# Designing a nanobody against an HSF-type DNA-binding domain

The target is an HSF-type DNA-binding domain-containing protein from Camelineae: MVHNFQRGLPSFYTRVYQIVDDPSLDSIVSWSGSNNGFIIWNVGEFCRKILPTSLEFGINFSKFYSRLSSHGFNRVKGPGKLQFQHEYFVRDRPELLRMMMAQVLTAKRNAKKAKAKARRDRVQVEGLLKHLQI

The starting binder is a nanobody: QVQLVESGGGSAQPGGSLRLSCAVSGSLDILRIIGWFRQAPGKQRELVARIRVKDLSINYADSVKGRFTISRDNGWNTVYLQSNSLKPEDSAVYYCNVRAFDIDSGGIYDYWGQGTQVTVSS

Here is the predicted structure of the unmutated complex.
């Protein structure tokens, strides 16, 4: 079960890498000046031409943005600039995506544990309140 | 791991055209080089056309130059070979080939489809 989740998730950032590294798309999205980031130059064209190429990207930009965040990308602050970075998303270093995969898997395991604990805690408290009829 | 499925093969008369397609799927690979090879009975598999993802450079075999065109969609989900002015010597099984970096293993691998038959009548 857990191993199947791993296989489904890595395709998001491998597809992002493929798109960013494609020079035919540079007017829409390209590597940033830093080694570990990319810039979306034209959001409208990105949504029309690039989002449909992979189901992993989501149905709209909001979903894509959320998936970037869940994969550990940070937005680089700046006016009028849609730039994202991640220490393991590096031009000409696709092997580093293995480290990104490891981070995502660890984060998912920790979130699952925290959710299960919170659910158990909530069920226990709800049971006590019902017993006390308040 | 990359999986490849070719389609669009069949029979053609000399001077005719066929459009081959290769559906490309895989979740853990960064595609590097994508192309078409062919193999006629009793002959070695030979390059037909190849495109490099990094710089979009294309190489054609001399025997098909000017007659065949390799292309692809924006997401590299499908790669095409438009085969025009077909000749009997173009008859072969055509294979899609992908060279990709596999993130999981860290290696570079070649992947091949099952092939699609192209037969040009003499």
């Amino acid at each position: 079960m857990v191993h199947n989740f791993q296989r489904g998730l890595p395709s998001f950032y491998t597809r992002v890498y493929q798109i960013v590294d494609d020079p035919s798309l540079d007017s829409i999205v390209s590597w940033s000046g830093s080694n570990n980031g990319f810039i979306i130059w034209n959001v409208g064209e990105f949504c029309r031409k690039i989002l449909p190429t992979s189901l992993e990207f989501g149905i709209n930009f909001s979903k894509f943005y959320s998936r970037l965040s869940s994969h550990g990308f940070n937005r680089v602050k700046g006016p009028g600039k849609l730039q994202f970075q991640h220490e393991y998303f590096v031009r000409d270093r696709p092997e580093l995506l293995r480290m990104m995969m490891a981070q995502v898997l660890t984060a998912k395991r920790n979130a699952k544990k925290a959710k299960a604990k919170a659910r158990r805690d909530r069920v226990q408290v709800e049971g006590l309140l019902k017993h006390l009829q308040i | 791991q990359v999986q490849l499925v070719e389609s669009g093969g069949g029979s053609a008369q000399p001077g005719g055209s066929l459009r081959l397609s290769c559906a490309v799927s895989g979740s853990l690979d960064i595609l590097r080089i994508i192309g078409w090879f062919r193999q006629a009975p009793g002959k070695q598999r030979e390059l037909v056309a190849r495109i490099r993802v990094k710089d979009l450079s294309i190489n054609y075999a001399d025997s098909v130059k000017g007659r065949f065109t390799i292309s692809r969609d924006n997401g590299w989900n499908t790669v095409y070979l438009q085969s025009n002015s077909l000749k009997p010597e173009d008859s072969a099984v055509y294979y899609c080939n992908v060279r990709a970096f596999d993130i999981d293993s860290g290696g570079i691998y070649d992947y091949w489809g099952q092939g699609t038959q192209v037969t040009v009548s003499s």

Numbering runs sequentially along each chain, without an antibody scheme. All structures and changes in binding here come from computation, not experiment.

The site is largely helical. The binder's CDR1 loop lies against target residues T14, Y17 and Q18, CDR2 against D21, P23, S24 and D92, and CDR3 against P94, E95, L97 and R98. Each variant is built from, and compared with, the best design so far, called the working design.

## 1. F101W and I103P

Together, F101W and I103P leave the nanobody a far weaker predicted binder. In CDR3, F101 originally packs against target P94 and E95, while I103 rests on T14 and L97 and hydrogen-bonds through its backbone to R98. The variant yields no reliable pose. Tryptophan adds bulk and proline constrains the backbone, but we cannot separate their effects.

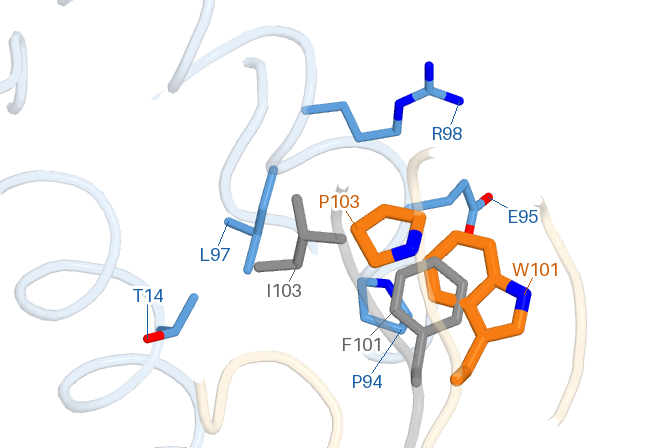
F101W and I103P overlaid on the earlier pose near target P94, E95 and R98, with old side chains gray, new ones orange and target residues blue. Only one of the repeated predictions is pictured each time, with dashes for its possible hydrogen bonds; a bond that most other predictions lack is treated as absent in the text.

## 2. I30R

For the I30R variant, the predicted strength of binding shrinks sharply. I30 of CDR1 nestles against target T14 and Y17, whereas with arginine the complex cannot be modelled with confidence. A long, charged side chain probably suits this spot poorly, so we keep isoleucine.

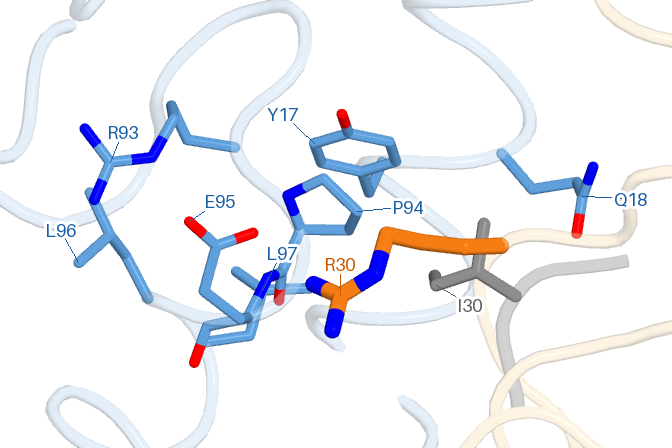
I30R overlaid on the earlier pose near target Y17, Q18 and L97.

## 3. L28I and K54D

Introducing L28I and K54D greatly lowers the binder's predicted affinity, and no dependable pose emerges. L28 of CDR1 had leaned on target P10, and K54 of CDR2 had formed salt bridges with D21 and D92. Aspartate would face those acids with their own charge, a plausible cause, although L28I may contribute.

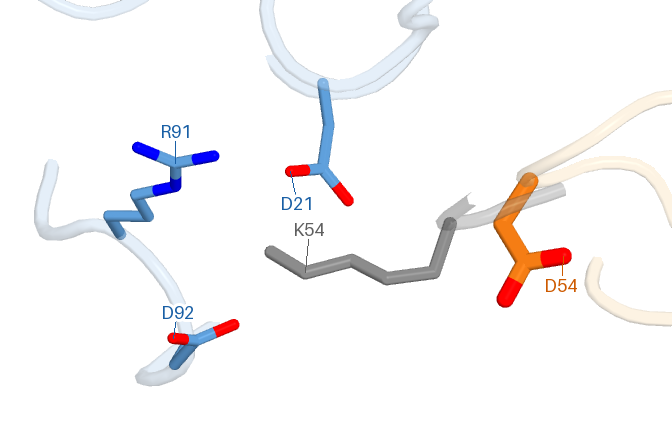
K54D beside target D21, R91 and D92.

## 4. K54L and F101Y

If we introduce K54L and F101Y, we see much looser predicted binding, with no trustworthy pose. Leucine cannot form lysine's salt bridges, and tyrosine adds a hydroxyl to the ring facing target P94 and E95. This pair alone cannot tell us which matters, and the starting sequence remains the working design.

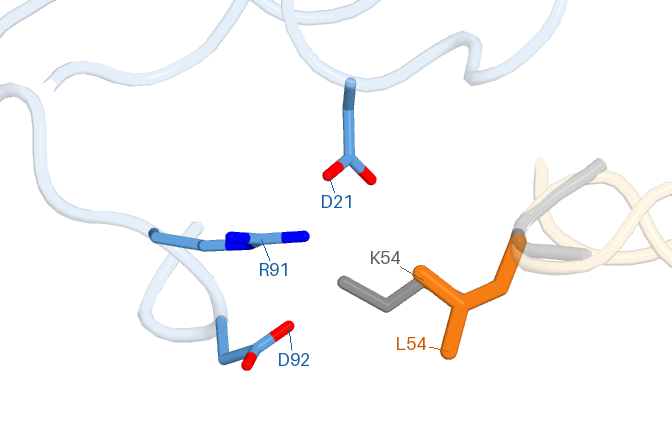
K54L overlaid on the earlier pose beside target D21, R91 and D92.

## 5. D104W

The D104W variant's predicted engagement with the target intensifies. Aspartate at this CDR3 position only grazes target R98 and M101, whereas tryptophan packs against M101. The broad ring against methionine may help here, even though binder S27 and L28 lose their packing on target S11 and P10. D104W enters the working design.

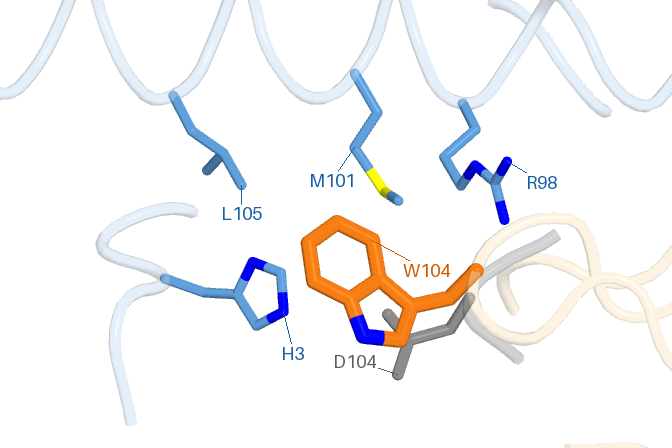
D104W among target H3, R98, M101 and L105.

## 6. I103L and S105T

When I103L and S105T modify CDR3, predicted affinity holds about steady. Leucine retains isoleucine's contacts with target Y13, T14 and L97, reaches R98 and M101, and makes a backbone hydrogen bond to R98. Threonine, like serine, merely brushes R98. The extra contacts bring no clear benefit, and neither substitution is kept.

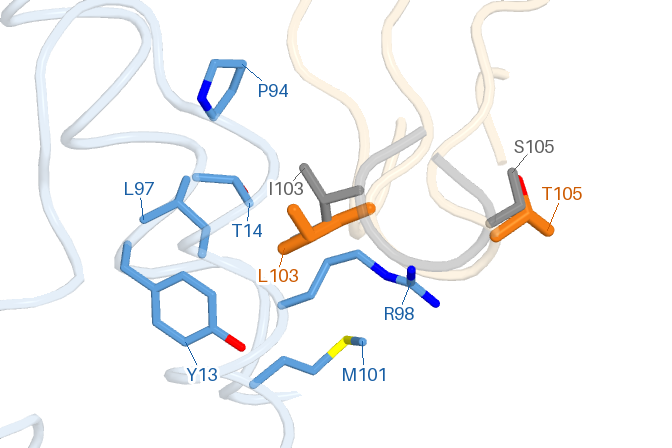
I103L and S105T near target Y13, T14, L97, R98 and M101.

## 7. G106D

G106D leaves the nanobody a weaker predicted binder. Glycine at this CDR3 position has no lasting target contact, while aspartate forms a salt bridge with R98. Binder I103 and W104 also gain contacts with R98, though I103 loses Y13. These mostly attractive changes do not explain the decline, and we set the variant aside.

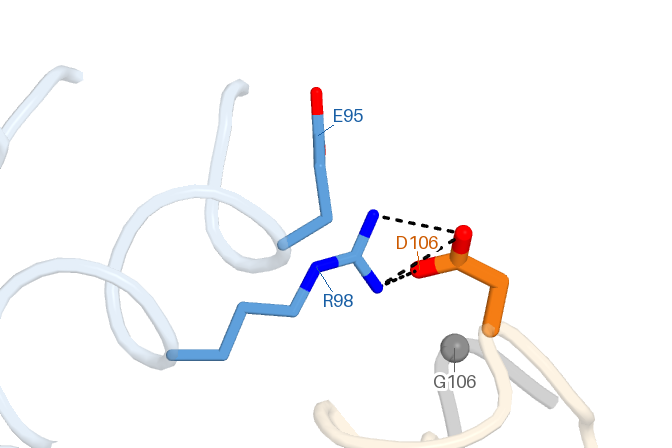
G106D near target E95 and R98.

## 8. K54L and W104D

For the variant combining K54L and W104D, the predicted strength of binding shrinks drastically, and no credible pose is found. It gives up both lysine's pairing with target D21 and D92 and tryptophan's packing on M101. Reversing a favorable substitution probably costs something, so we cannot assign the whole loss to K54L.

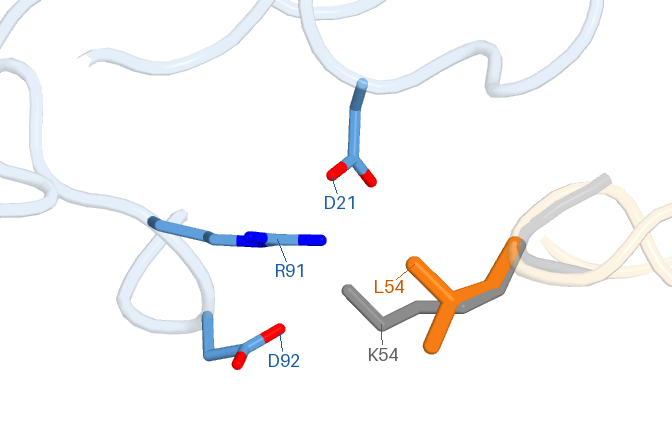
K54L overlaid on the earlier pose near target D21, R91 and D92.

## 9. D29V and G106D

Introducing D29V and G106D raises the binder's predicted affinity. In CDR1, D29 skims target R15 and Q18, and valine is similarly peripheral, near T14 and Q18. D106 only grazes E95 and R98, while binder I103 trades packing on Y13 and T14 for R98.

This variant differs from variant 7 only by D29V, so valine appears to make the difference, at least alongside D106. The contacts do not reveal why. Both substitutions join the working design.

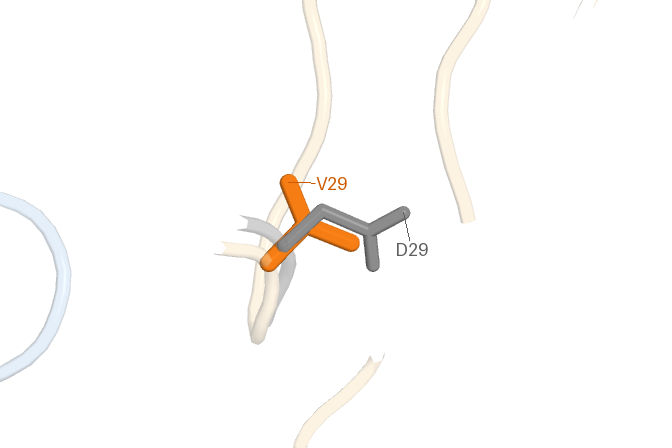
D29V, with no target residue close enough to be drawn.

## 10. K54L

If we introduce K54L alone, we see far looser predicted binding. The salt bridges to target D21 and D92 disappear, and leucine makes only glancing contact with D21 and P23. The pose shifts, and binder W104 loses a contact with target L9. We infer that lysine's charge anchors the binder despite the like charge of nearby target R91, which fits every variant that replaces it. K54 stays.

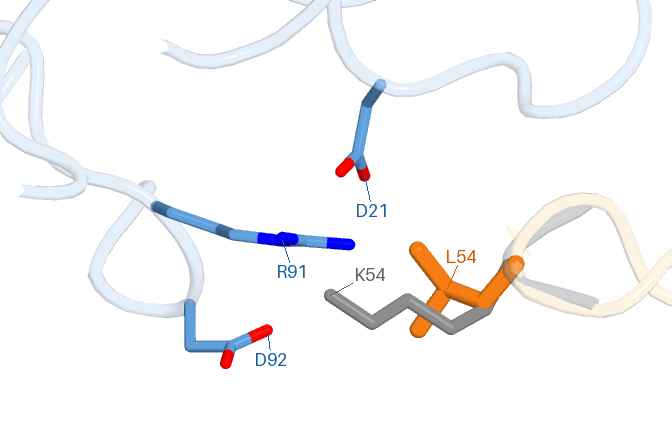
K54L alongside target D21, R91 and D92.

## 11. F101Y

The F101Y variant's engagement with the target is predicted to intensify. Tyrosine sits on target P94 and E95 just as phenylalanine does, but its neighbors adjust. I103 gains packing on M101 and a backbone hydrogen bond to R98, W104 loses its own such bond, and D106 forms a salt bridge with R98.

The gain may come from CDR3 settling differently. It also points to K54L as the likely problem in variant 4. We carry F101Y forward.

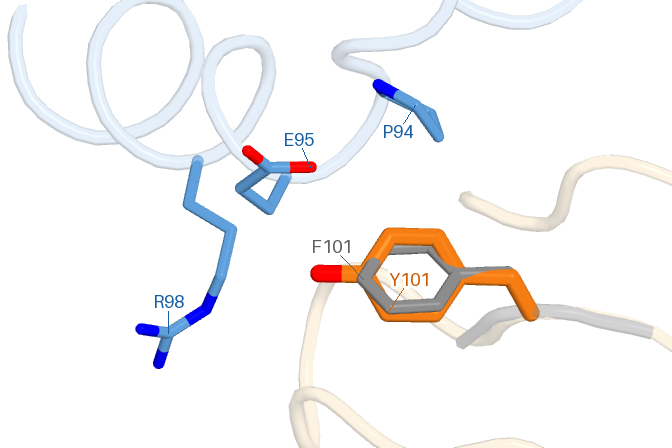
F101Y beside target P94, E95 and R98.

## 12. W104E

With the binder modified by W104E, predicted affinity holds roughly steady. Tryptophan's packing on target L9 and M101 gives way to a backbone hydrogen bond to R98, and binder D106 loses its salt bridge. A large ring is evidently dispensable in this background, so packing may be only part of the explanation for variant 5. The working design retains W104.

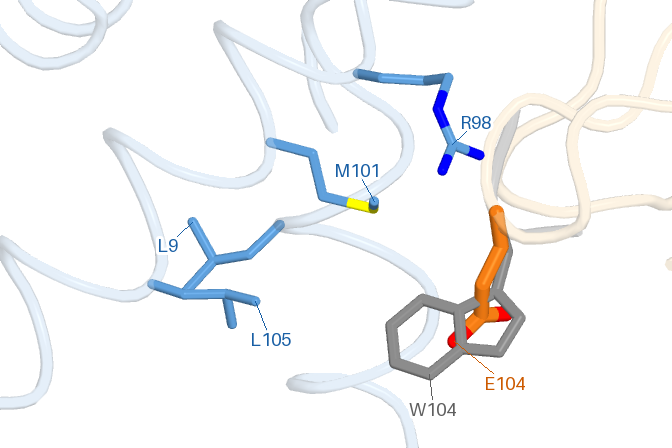
W104E among target L9, R98, M101 and L105.

## 13. L31P and Y101W

L31P and Y101W leave the nanobody a much weaker predicted binder. In CDR1, proline still touches target Q18 but loses leucine's backbone hydrogen bond to it, perhaps because proline has no amide hydrogen. Tryptophan keeps the packing on P94 and E95. Elsewhere, binder L28 loses a contact with M101, and W104 regains its backbone bond to R98. Either substitution could be responsible, and neither is kept.

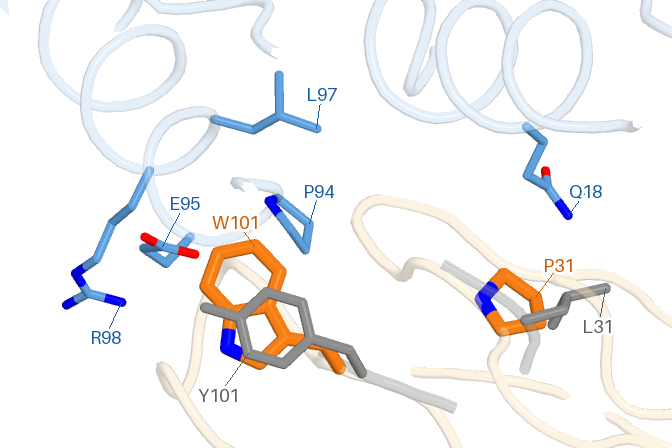
L31P and Y101W near target Q18, P94, E95, L97 and R98.

## 14. I30E

For the I30E variant, the predicted strength of binding shrinks severely. Isoleucine by now packs against target T14, Y17 and L97, while glutamate yields no reliable pose. Since arginine also fares badly, the likely difficulty is placing either charge against this largely nonpolar patch. I30 stays.

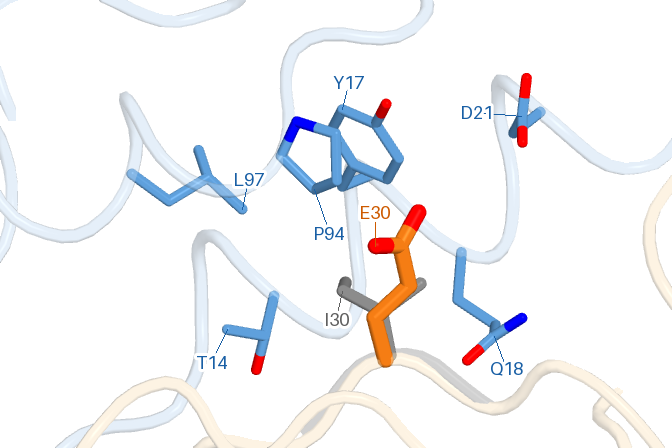
I30E overlaid on the earlier pose near target T14, Y17, D21 and L97.

## 15. S27L

Introducing S27L keeps the binder's predicted affinity about the same. Serine in CDR1 lightly touches target Q6 and S11. Leucine packs against Q6, but binder L28 loses its contact with M101. The changes may offset each other, and the working design is unchanged.

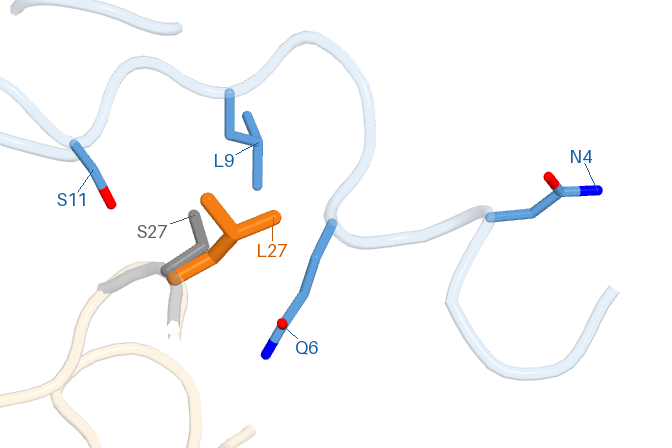
S27L near target N4, Q6, L9 and S11.

## The final design

Variant 11 is the best overall. It carries D29V, F101Y, D104W and G106D, has a confidently modelled interface, and is predicted to bind far better than the start.

Its sequence is: QVQLVESGGGSAQPGGSLRLSCAVSGSLVILRIIGWFRQAPGKQRELVARIRVKDLSINYADSVKGRFTISRDNGWNTVYLQSNSLKPEDSAVYYCNVRAYDIWSDGIYDYWGQGTQVTVSS

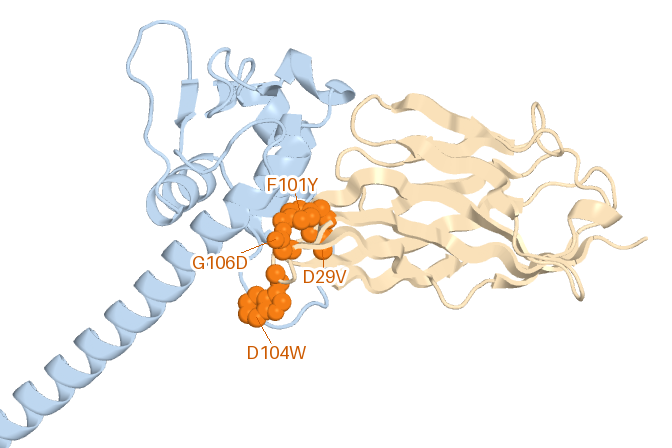
The final complex, with the target pale blue, the binder pale orange and side chains that differ from the start as orange spheres.

## What this target wants

The predictions most clearly favor a positive side chain at binder position 54, paired with target D21 and D92, and a nonpolar one at position 30, against T14, Y17 and L97. Removing the first charge or adding one at the second position is heavily penalized.

In CDR3, they favor tyrosine over phenylalanine at 101, on target P94 and E95, and accept an aliphatic residue at 103. At 104, tryptophan outperforms aspartate, though glutamate matches it in a later background. Aspartate at 106 can pair with target R98, but is favored only in designs that also carry V29.

The modelled interface also rests on binder L28 against target L9, Y13 and M101, L31 against Q18, and L56 against P23 and S24. Framework residues R72, G75, W76 and N77 add hydrogen bonds, although their importance is untested.

Proline at 31 or 103 and tryptophan at 101 deserve caution, with the caveat that each appears only in a paired substitution. Finally, an added contact or salt bridge does not by itself ensure tighter predicted binding.